The site on this target, an alcohol dehydrogenase catalytic domain-containing protein from Nocardia brasiliensis, poses a mixed chemical problem. Oily side chains lie among charged ones and stretches of exposed backbone, and a partner must cover the former without stranding the polar groups. Here an 86-residue minibinder is edited in steps, each compared with the best design so far, the parent. All structures and binding effects are computed predictions, with no experimental measurements behind them.

Target sequence: MSVPTMMRALEQTSLRGPRDMRAIADAPVPVPGPGEVLIRVDAAGVNFVDISRSYGTFRGGPQPPYLAGFEAAGEVVALGPEVTAPAPGARVFGVGEAAFAEYMVLPAAAGPAGAPRLDPPEGPGVGG

Starting binder: MELKHELKVGEISVEIYEFKEDGEEMVEIVLKSPSIELKIRISRKDVENGFNSISGLSSNRLIKDPEDIRVLIVAVAEYIEELRSR

Backbone model:
Amino acid sequence: MSVPTMMRALEQTSLRGPRDMRAIADAPVPVPGPGEVLIRVDAAGVNFVDISRSYGTFRGGPQPPYLAGFEAAGEVVALGPEVTAPAPGARVFGVGEAAFAEYMVLPAAAGPAGAPRLDPPEGPGVGG
Amino acid sequence: MELKHELKVGEISVEIYEFKEDGEEMVEIVLKSPSIELKIRISRKDVENGFNSISGLSSNRLIKDPEDIRVLIVAVAEYIEELRSR
């Protein structure tokens, strides 16, 4: 079960707001570094940070082009150097970069300690 | 409840309504797509000022499909622009 080298992602192409966000199919899958895990993203959160970054009004925000998304949940599929937990297969959530993508890196230390238990919801009654 | 903004892109729709609850101005955001139907209620002040997550990491507000995410973000951004022009 190998992690691909390229993935689908949303790319912000300007600081004129999210209308300039576009889907791409050839974003590189990140390699988790020290203290990081790679997750396969199950679902992403949408935050006002995402909007502010797209307008360039978030202090310290990335410059375009960048892969959008701040917050996501998913399954650990690879570990950075010397990372022993959370294990592959664990479900985690956190904040990072490129969350509107098939894969993203997250800090290993933040994942399981604060993560809700995530089973993807089935069916229409989960809102509300 | 009054419809104030709408964005449709293909089979994805976002509608944004305004209403009052207990004297507070509120916004309801409704995202419908083939993948999800999601209703979010948040104070209009929080939408305008950006204090809270629009969808967050709570389990019922996470979105799987990137195109659903994009349409939601655009719709909310357009609504905020309109609010600031009032």
């Amino acid at each position: 079960m190998s992690v691909p080298t390229m993935m689908r992602a949303l790319e912000q192409t300007s600081l004129r707001g999210p209308r300039d966000m576009r889907a791409i199919a050839d974003a590189p899958v990140p390699v988790p570094g020290p203290g990081e895990v790679l997750i396969r993203v199950d679902a992403a959160g949408v935050n006002f940070v995402d909007i502010s970054r797209s307008y360039g009004t978030f202090r310290g925000g990335p410059q375009p082009p960048y892969l959008a998304g701040f917050e996501a949940a998913g399954e650990v599929v690879a570990l950075g150097p010397e990372v022993t937990a959370p294990a592959p297969g664990a479900r985690v959530f956190g904040v990072g970069e490129a969350a509107f993508a098939e894969y993203m890196v997250l800090p290993a230390a933040a994942g399981p300690a604060g993560a809700p238990r995530l089973d993807p919801p089935e069916g229409p009654g989960v809102g509300g | 409840m009054e419809l104030k903004h709408e964005l449709k892109v293909g089979e994805i729709s976002v509608e944004i309504y305004e209403f009052k609850e207990d004297g507070e101005e509120m916004v309801e955001i409704v995202l419908k797509s083939p993948s999800i139907e999601l209703k979010i209620r948040i104070s209009r002040k929080d939408v305008e000022n950006g204090f809270n997550s629009i969808s967050g990491l709570s389990s019922n507000r996470l979105i799987k499909d990137p195109e659903d995410i994009r349409v939601l973000i655009v719709a909310v951004a357009e609504y905020i622009e309109e609010l600031r022009s009032r």

## Step 1: position 78

Binder Glu78, in the second helix, lies against target Arg19 and forms a salt bridge with it. What follows from changing glutamate 78 to leucine?

Result: The edit is computed to be strongly unfavorable. Leu78 only grazes Arg19, the binder shifts, and its Ile54 and Ser55 lose hydrogen bonds to target Val46. The charge pair probably helps hold the helix in place.

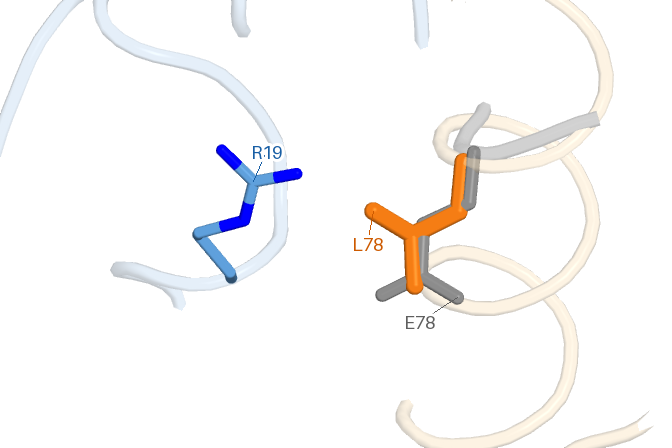
Glutamate 78 to leucine beside target Arg19, with the old side chain gray, the new one orange and target residues blue. These views use one predicted model apiece and draw its polar contacts as dashes; the text goes by what most predictions agree on, which may be fewer bonds.

## Step 2: position 81

Binder Glu81 also pairs with target Arg19, and it hydrogen-bonds to target Tyr55. How does glutamate 81 to tyrosine fare?

Result: This is computed to be unfavorable. Tyr81 rests on Tyr55 without either polar link, and the binder again moves and loses hydrogen bonds to target Val46. Accommodating the bulky ring may be what displaces it.

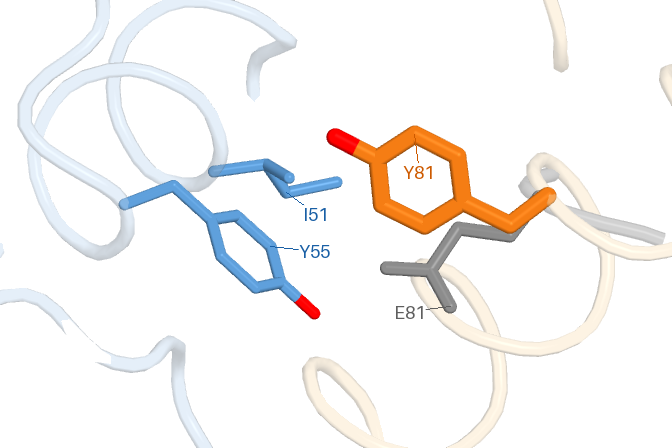
Glutamate 81 to tyrosine near target Ile51 and Tyr55, with the old binder overlaid on the new pose.

## Step 3: positions 54, 63 and 78

Binder loop residues Ile54 and Ile63 bond through their backbones to target Val46 and Ala44, respectively. Ile54 also contacts Val46 and target Phe48, while binder Glu78 pairs with target Arg19. What if the edits are isoleucine 54 to arginine, isoleucine 63 to alanine and glutamate 78 to phenylalanine?

Result: Together they are computed to be strongly unfavorable. The pose shifts, Arg54 and Phe78 find no lasting contact, and Ala63 merely brushes the target. Losing Glu78 could suffice, as step 1 suggests, but the blame cannot be divided.

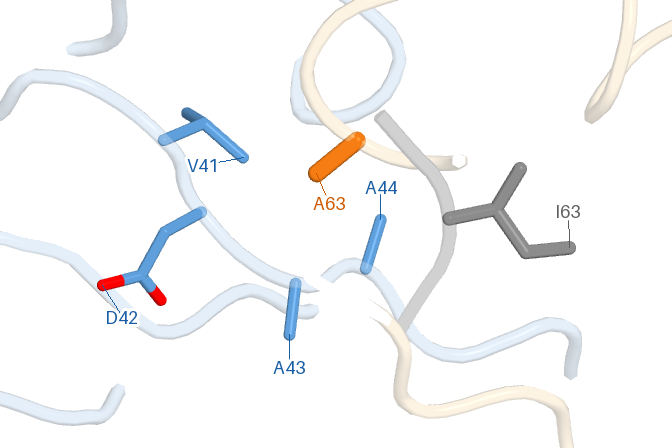
Isoleucine 63 to alanine near target Val41, Asp42, Ala43 and Ala44, with the old binder overlaid on the new pose.

## Step 4: position 50

Binder Gly50, in a loop, hardly reaches target Phe48. What does glycine 50 to methionine do?

Result: The edit is computed to be favorable and joins the parent. Met50 lies against target Phe48, Ile51 and Ser52. As the pose adjusts, binder Ile42 reaches Phe48 and binder Asn52 makes a backbone hydrogen bond with it. The flexible, nonpolar chain likely covers oily surface that glycine leaves open.

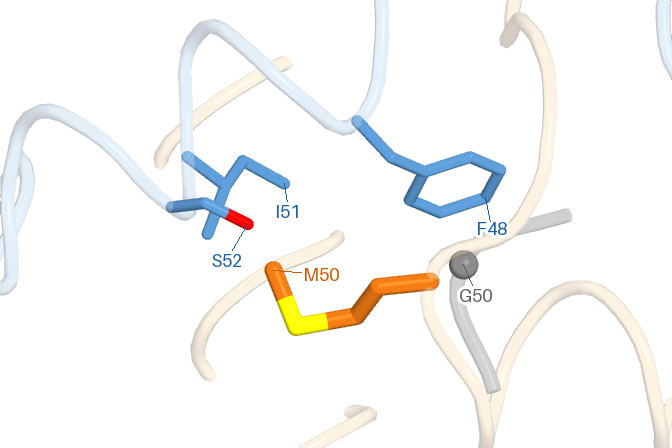
Glycine 50 to methionine with target Phe48, Ile51 and Ser52.

## Step 5: position 52

Binder Asn52 now has that backbone bond to target Phe48. What comes of asparagine 52 to glycine?

Result: Glycine is computed to be favorable and is carried forward. The bond survives a shift in pose, and binder Ser53 gains a hydrogen bond to target Asn47, though binder Ala77 leaves target Ile51. Glycine may let the loop bend more comfortably.

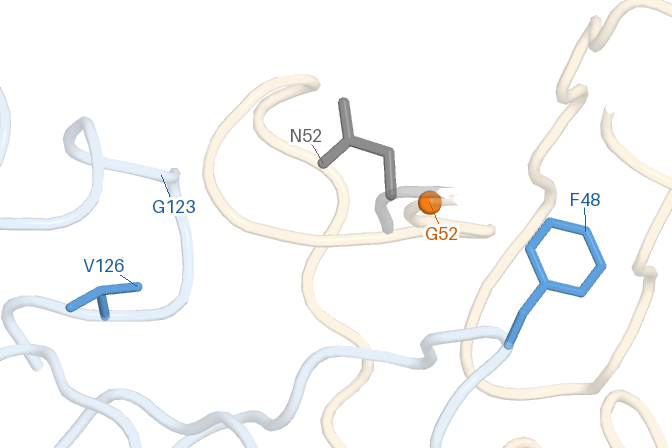
Asparagine 52 to glycine with target Phe48, Gly123 and Val126.

## Step 6: position 73

On the second helix, binder Ile73 contacts target Pro18, Val46 and Phe100. How does isoleucine 73 to valine compare?

Result: It is computed to be neutral, so the parent stands. Val73 keeps Pro18 and Val46 but misses Phe100, while binder Ala77 regains target Ile51. The smaller branched chain seems to fill enough of the space.

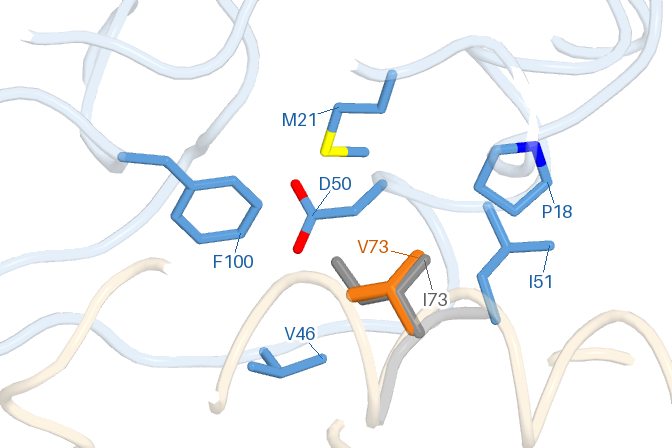
Isoleucine 73 to valine among target Pro18, Val46 and Phe100.

## Step 7: positions 47, 63 and 77

Binder Val47 touches target Phe48, binder Ile63 has its backbone bond to target Ala44, and binder Ala77 meets target Pro18 and Tyr55. What happens with valine 47 to lysine, isoleucine 63 to methionine and alanine 77 to leucine?

Result: The set is computed to be strongly unfavorable, and the binder docks differently. Lys47 has no stable contact, Met63 moves to the target patch around Arg8 and Phe100, and Leu77 reaches target Val46, Asp50 and Ile51. Added bulk or charge may disrupt the original fit, though no single cause is isolated.

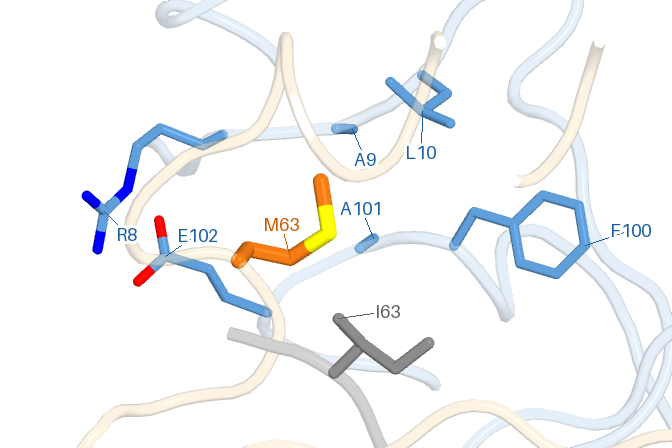
Isoleucine 63 to methionine near target Arg8, Leu10 and Phe100, with the old binder overlaid on the new pose.

## Step 8: positions 55, 57 and 66

Binder Ser55 shares a backbone bond with target Val46. Binder Leu57 touches target Phe93 and Pro120 and bonds through its backbone to target Glu71, while binder Pro66 rests on target Leu10. What is the effect of serine 55 to alanine, leucine 57 to arginine and proline 66 to leucine?

Result: The combination is computed to be favorable, and all three edits enter the parent. Ala55 keeps the backbone bond, Arg57 lies along target Phe93 and Pro116, and Leu66 spreads across target Arg8, Ala9, Leu10, Phe100 and Ala101. That wider nonpolar coverage is a plausible reason, but no edit can be credited alone.

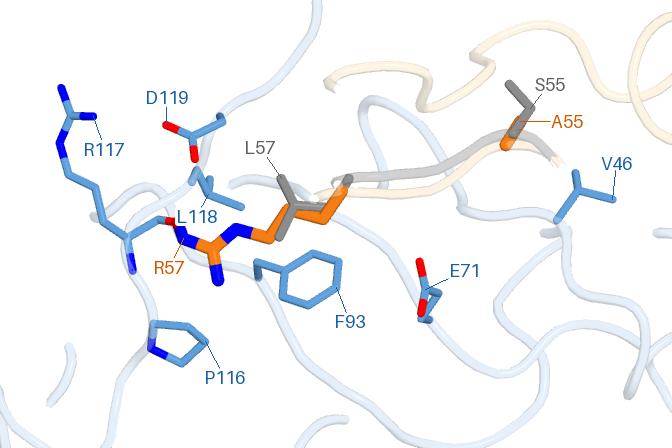
Leucine 57 to arginine and serine 55 to alanine with target Val46, Glu71, Phe93 and Pro116.

## Step 9: position 56

Binder loop residue Gly56 skims target Gly45 and Glu71. How does glycine 56 to leucine turn out?

Result: Leucine is computed to be unfavorable and is dropped. It makes no consistent contact with the target. The loop may need glycine's flexibility, although the contacts do not settle this.

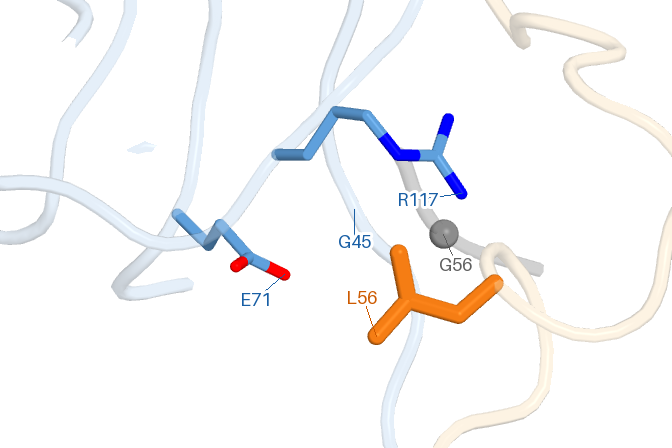
Glycine 56 to leucine near target Gly45, Glu71 and Arg117.

## Step 10: position 42

From a strand, binder Ile42 touches target Phe48. What about isoleucine 42 to methionine?

Result: The swap is computed to make little difference, and Ile42 stays. Met42 meets the same ring, suggesting that either nonpolar chain serves.

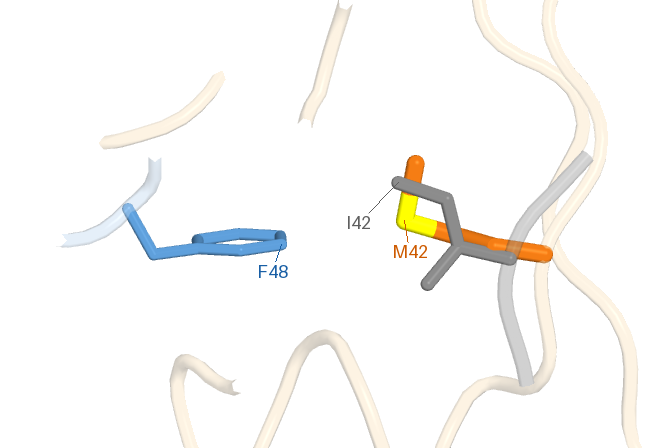
Isoleucine 42 to methionine beside target Phe48.

## Step 11: position 62

Binder Leu62, in a loop, covers target Ala43, Ala44 and Phe93. What does leucine 62 to tyrosine bring?

Result: The edit is computed to be neutral and is not kept. Tyr62 holds both alanines, exchanges Phe93 for target Glu71, Ala72 and Ala73, and hydrogen-bonds to Glu71. That bond may only repay the cost of taking polar groups out of water.

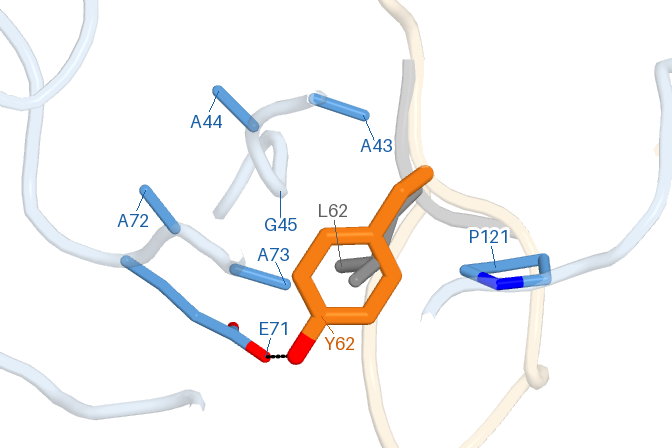
Leucine 62 to tyrosine with target Ala43, Ala44, Glu71, Ala72 and Ala73.

## Step 12: positions 51, 52 and 54

Binder Phe51 grazes target Phe48, to which binder Gly52 bonds through its backbone. Binder Ile54 has a backbone bond to target Val46 and contacts Val46, Asn47 and Phe48. How do phenylalanine 51 to tyrosine, glycine 52 to histidine and isoleucine 54 to leucine fare?

Result: As a group they are computed to be unfavorable. Both backbone bonds remain and Tyr51 stays peripheral, but Leu54 loses Asn47 and binder Ala77 loses target Ile51. Giving up Gly52 may contribute, in line with step 5, though this is not isolated.

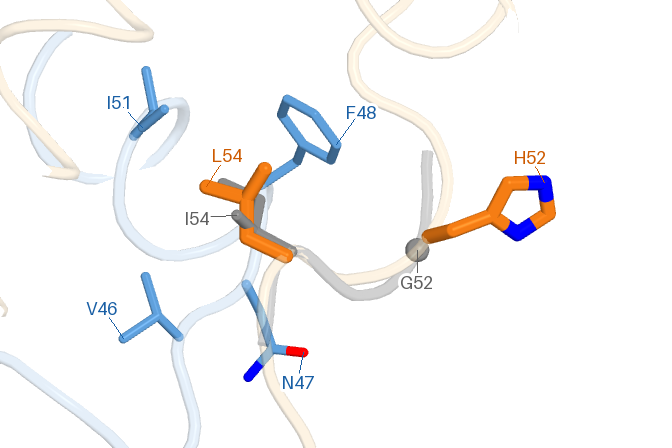
Isoleucine 54 to leucine and glycine 52 to histidine with target Val46, Asn47, Phe48 and Ile51.

## Step 13: position 81

Binder Glu81 still links to target Arg19 and Tyr55. What follows from glutamate 81 to alanine?

Result: Alanine is computed to be about as favorable as glutamate, and the parent is unchanged. Ala81 makes no lasting contact, so both links appear dispensable in this parent. This suggests that the trouble in step 2 comes from tyrosine's bulk more than from the lost charge.

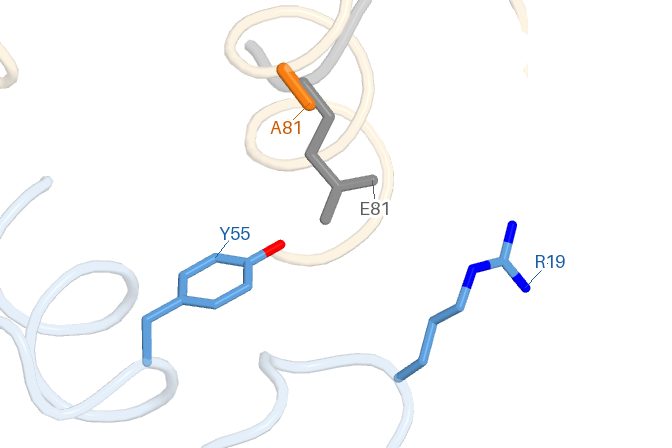
Glutamate 81 to alanine near target Arg19 and Tyr55.

## Step 14: position 73

In the current parent, binder Ile73 again touches target Pro18, Val46 and Phe100. What does isoleucine 73 to valine do in this setting?

Result: Once more the edit is computed to be neutral, and Ile73 remains. Val73 retains only Pro18, so neighboring helix residues may provide enough coverage.

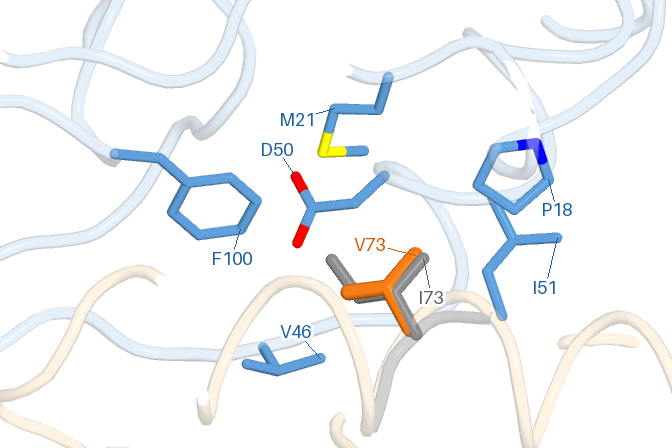
Isoleucine 73 to valine with target Pro18, Met21, Val46 and Phe100.

## Step 15: position 64

Binder Lys64, in a loop, lightly touches target Asp42 and Ala43. What is the effect of lysine 64 to glutamate?

Result: Reversing the charge is computed to change little, and it is not adopted. Glu64 is equally peripheral, and water probably screens either charge from Asp42.

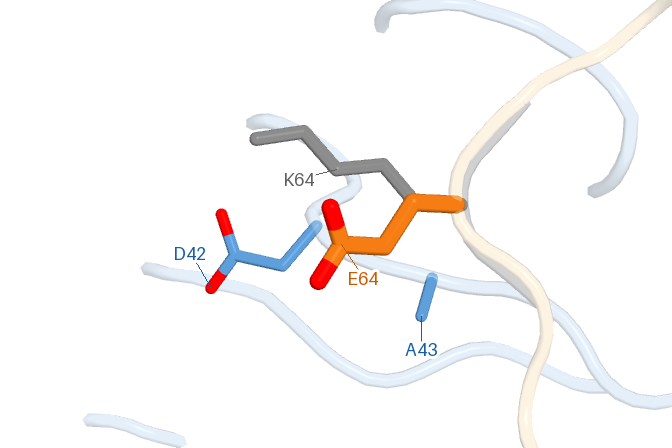
Lysine 64 to glutamate near target Asp42 and Ala43.

## Step 16: positions 46, 52 and 57

Binder Asp46 grazes target Phe48, binder Gly52 bonds to that residue's backbone, and binder Arg57 lies on target Phe93 and Pro116. What happens with aspartate 46 to tryptophan, glycine 52 to tryptophan and arginine 57 to valine?

Result: These edits are computed to be strongly unfavorable. Trp46 remains marginal, Trp52 leans on Phe48 without the backbone bond, and Val57 trades Pro116 for target Glu71. Binder Ile42 also loses Phe48. Crowding around that ring is a possible cause, but the individual effects are unknown.

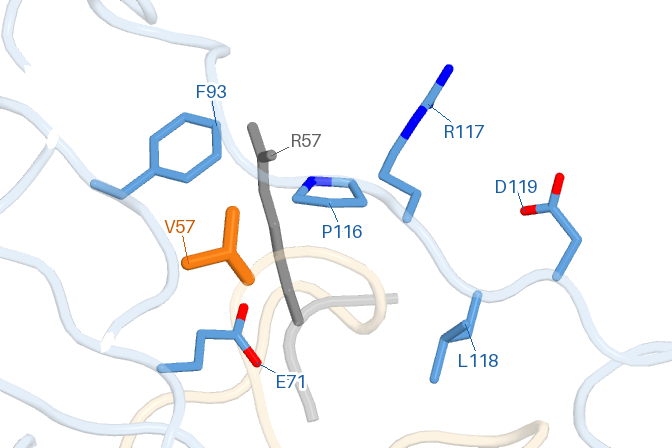
Arginine 57 to valine with target Glu71, Phe93 and Pro116.

## Step 17: position 46

Binder Asp46, in the first helix, makes only glancing contact with target Phe48. How does aspartate 46 to glutamate compare?

Result: It is computed to be neutral, so Asp46 is retained. Glu46 likewise just brushes the ring, and the longer acid presumably stays in water.

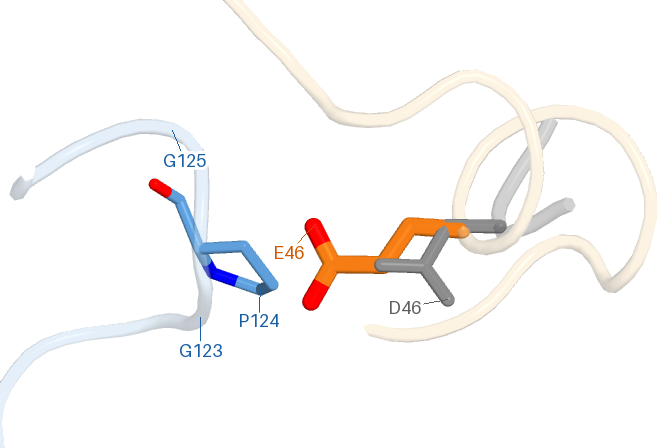
Aspartate 46 to glutamate near target Gly123, Pro124 and Gly125.

## Step 18: position 72

Binder Leu72, in the second helix, presses against target Val46. What comes of leucine 72 to alanine?

Result: The edit is computed to be unfavorable and is discarded. Ala72 has no dependable contact with the target, probably leaving a gap beside Val46.

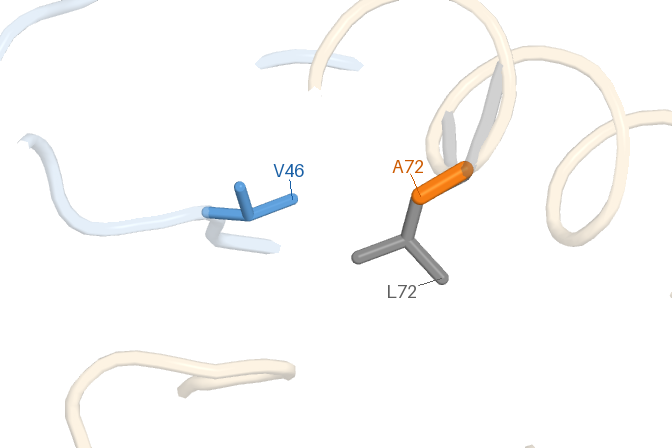
Leucine 72 to alanine beside target Val46.

## The resulting binder

The best design is the one from step 8, carrying Met50, Gly52, Ala55, Arg57 and Leu66. It is computed to be far more favorable than the start, and its interface is predicted with confidence.

Its sequence: MELKHELKVGEISVEIYEFKEDGEEMVEIVLKSPSIELKIRISRKDVENMFGSIAGRSSNRLIKDLEDIRVLIVAVAEYIEELRSR

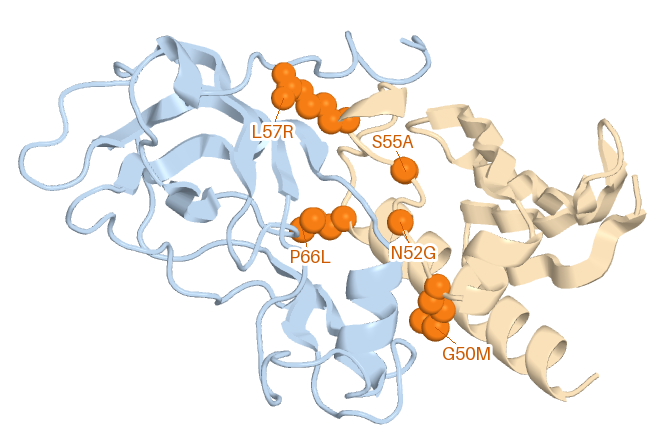
The whole complex, with the target pale blue, the binder pale orange and side chains that differ from the start as orange spheres.

## What does this target want from a binder?

The predictions favor nonpolar cover for target Phe48, Val46 and Ile51. Methionine at binder position 50 and leucine at 72 have the most direct support, while 42 accepts isoleucine or methionine and 73 accepts isoleucine or valine. Leu66 near target Leu10 and Phe100, and Arg57 on target Phe93, are favored as part of a set with Ala55.

The modelled interface also rests on backbone hydrogen bonds from binder positions 52, 54, 55 and 63 to target Phe48, Val46 and Ala44, with glycine preferred at 52 and 56. Among the charges, the predictions favor keeping binder Glu78 against target Arg19, whereas Glu81 can shrink to alanine and position 64 takes either charge.

They argue against a nonpolar residue at binder position 78, tyrosine at 81, bulky replacements for the two loop glycines and trimming Leu72. Extra contacts, as with binder Tyr62, do not in themselves improve predicted binding.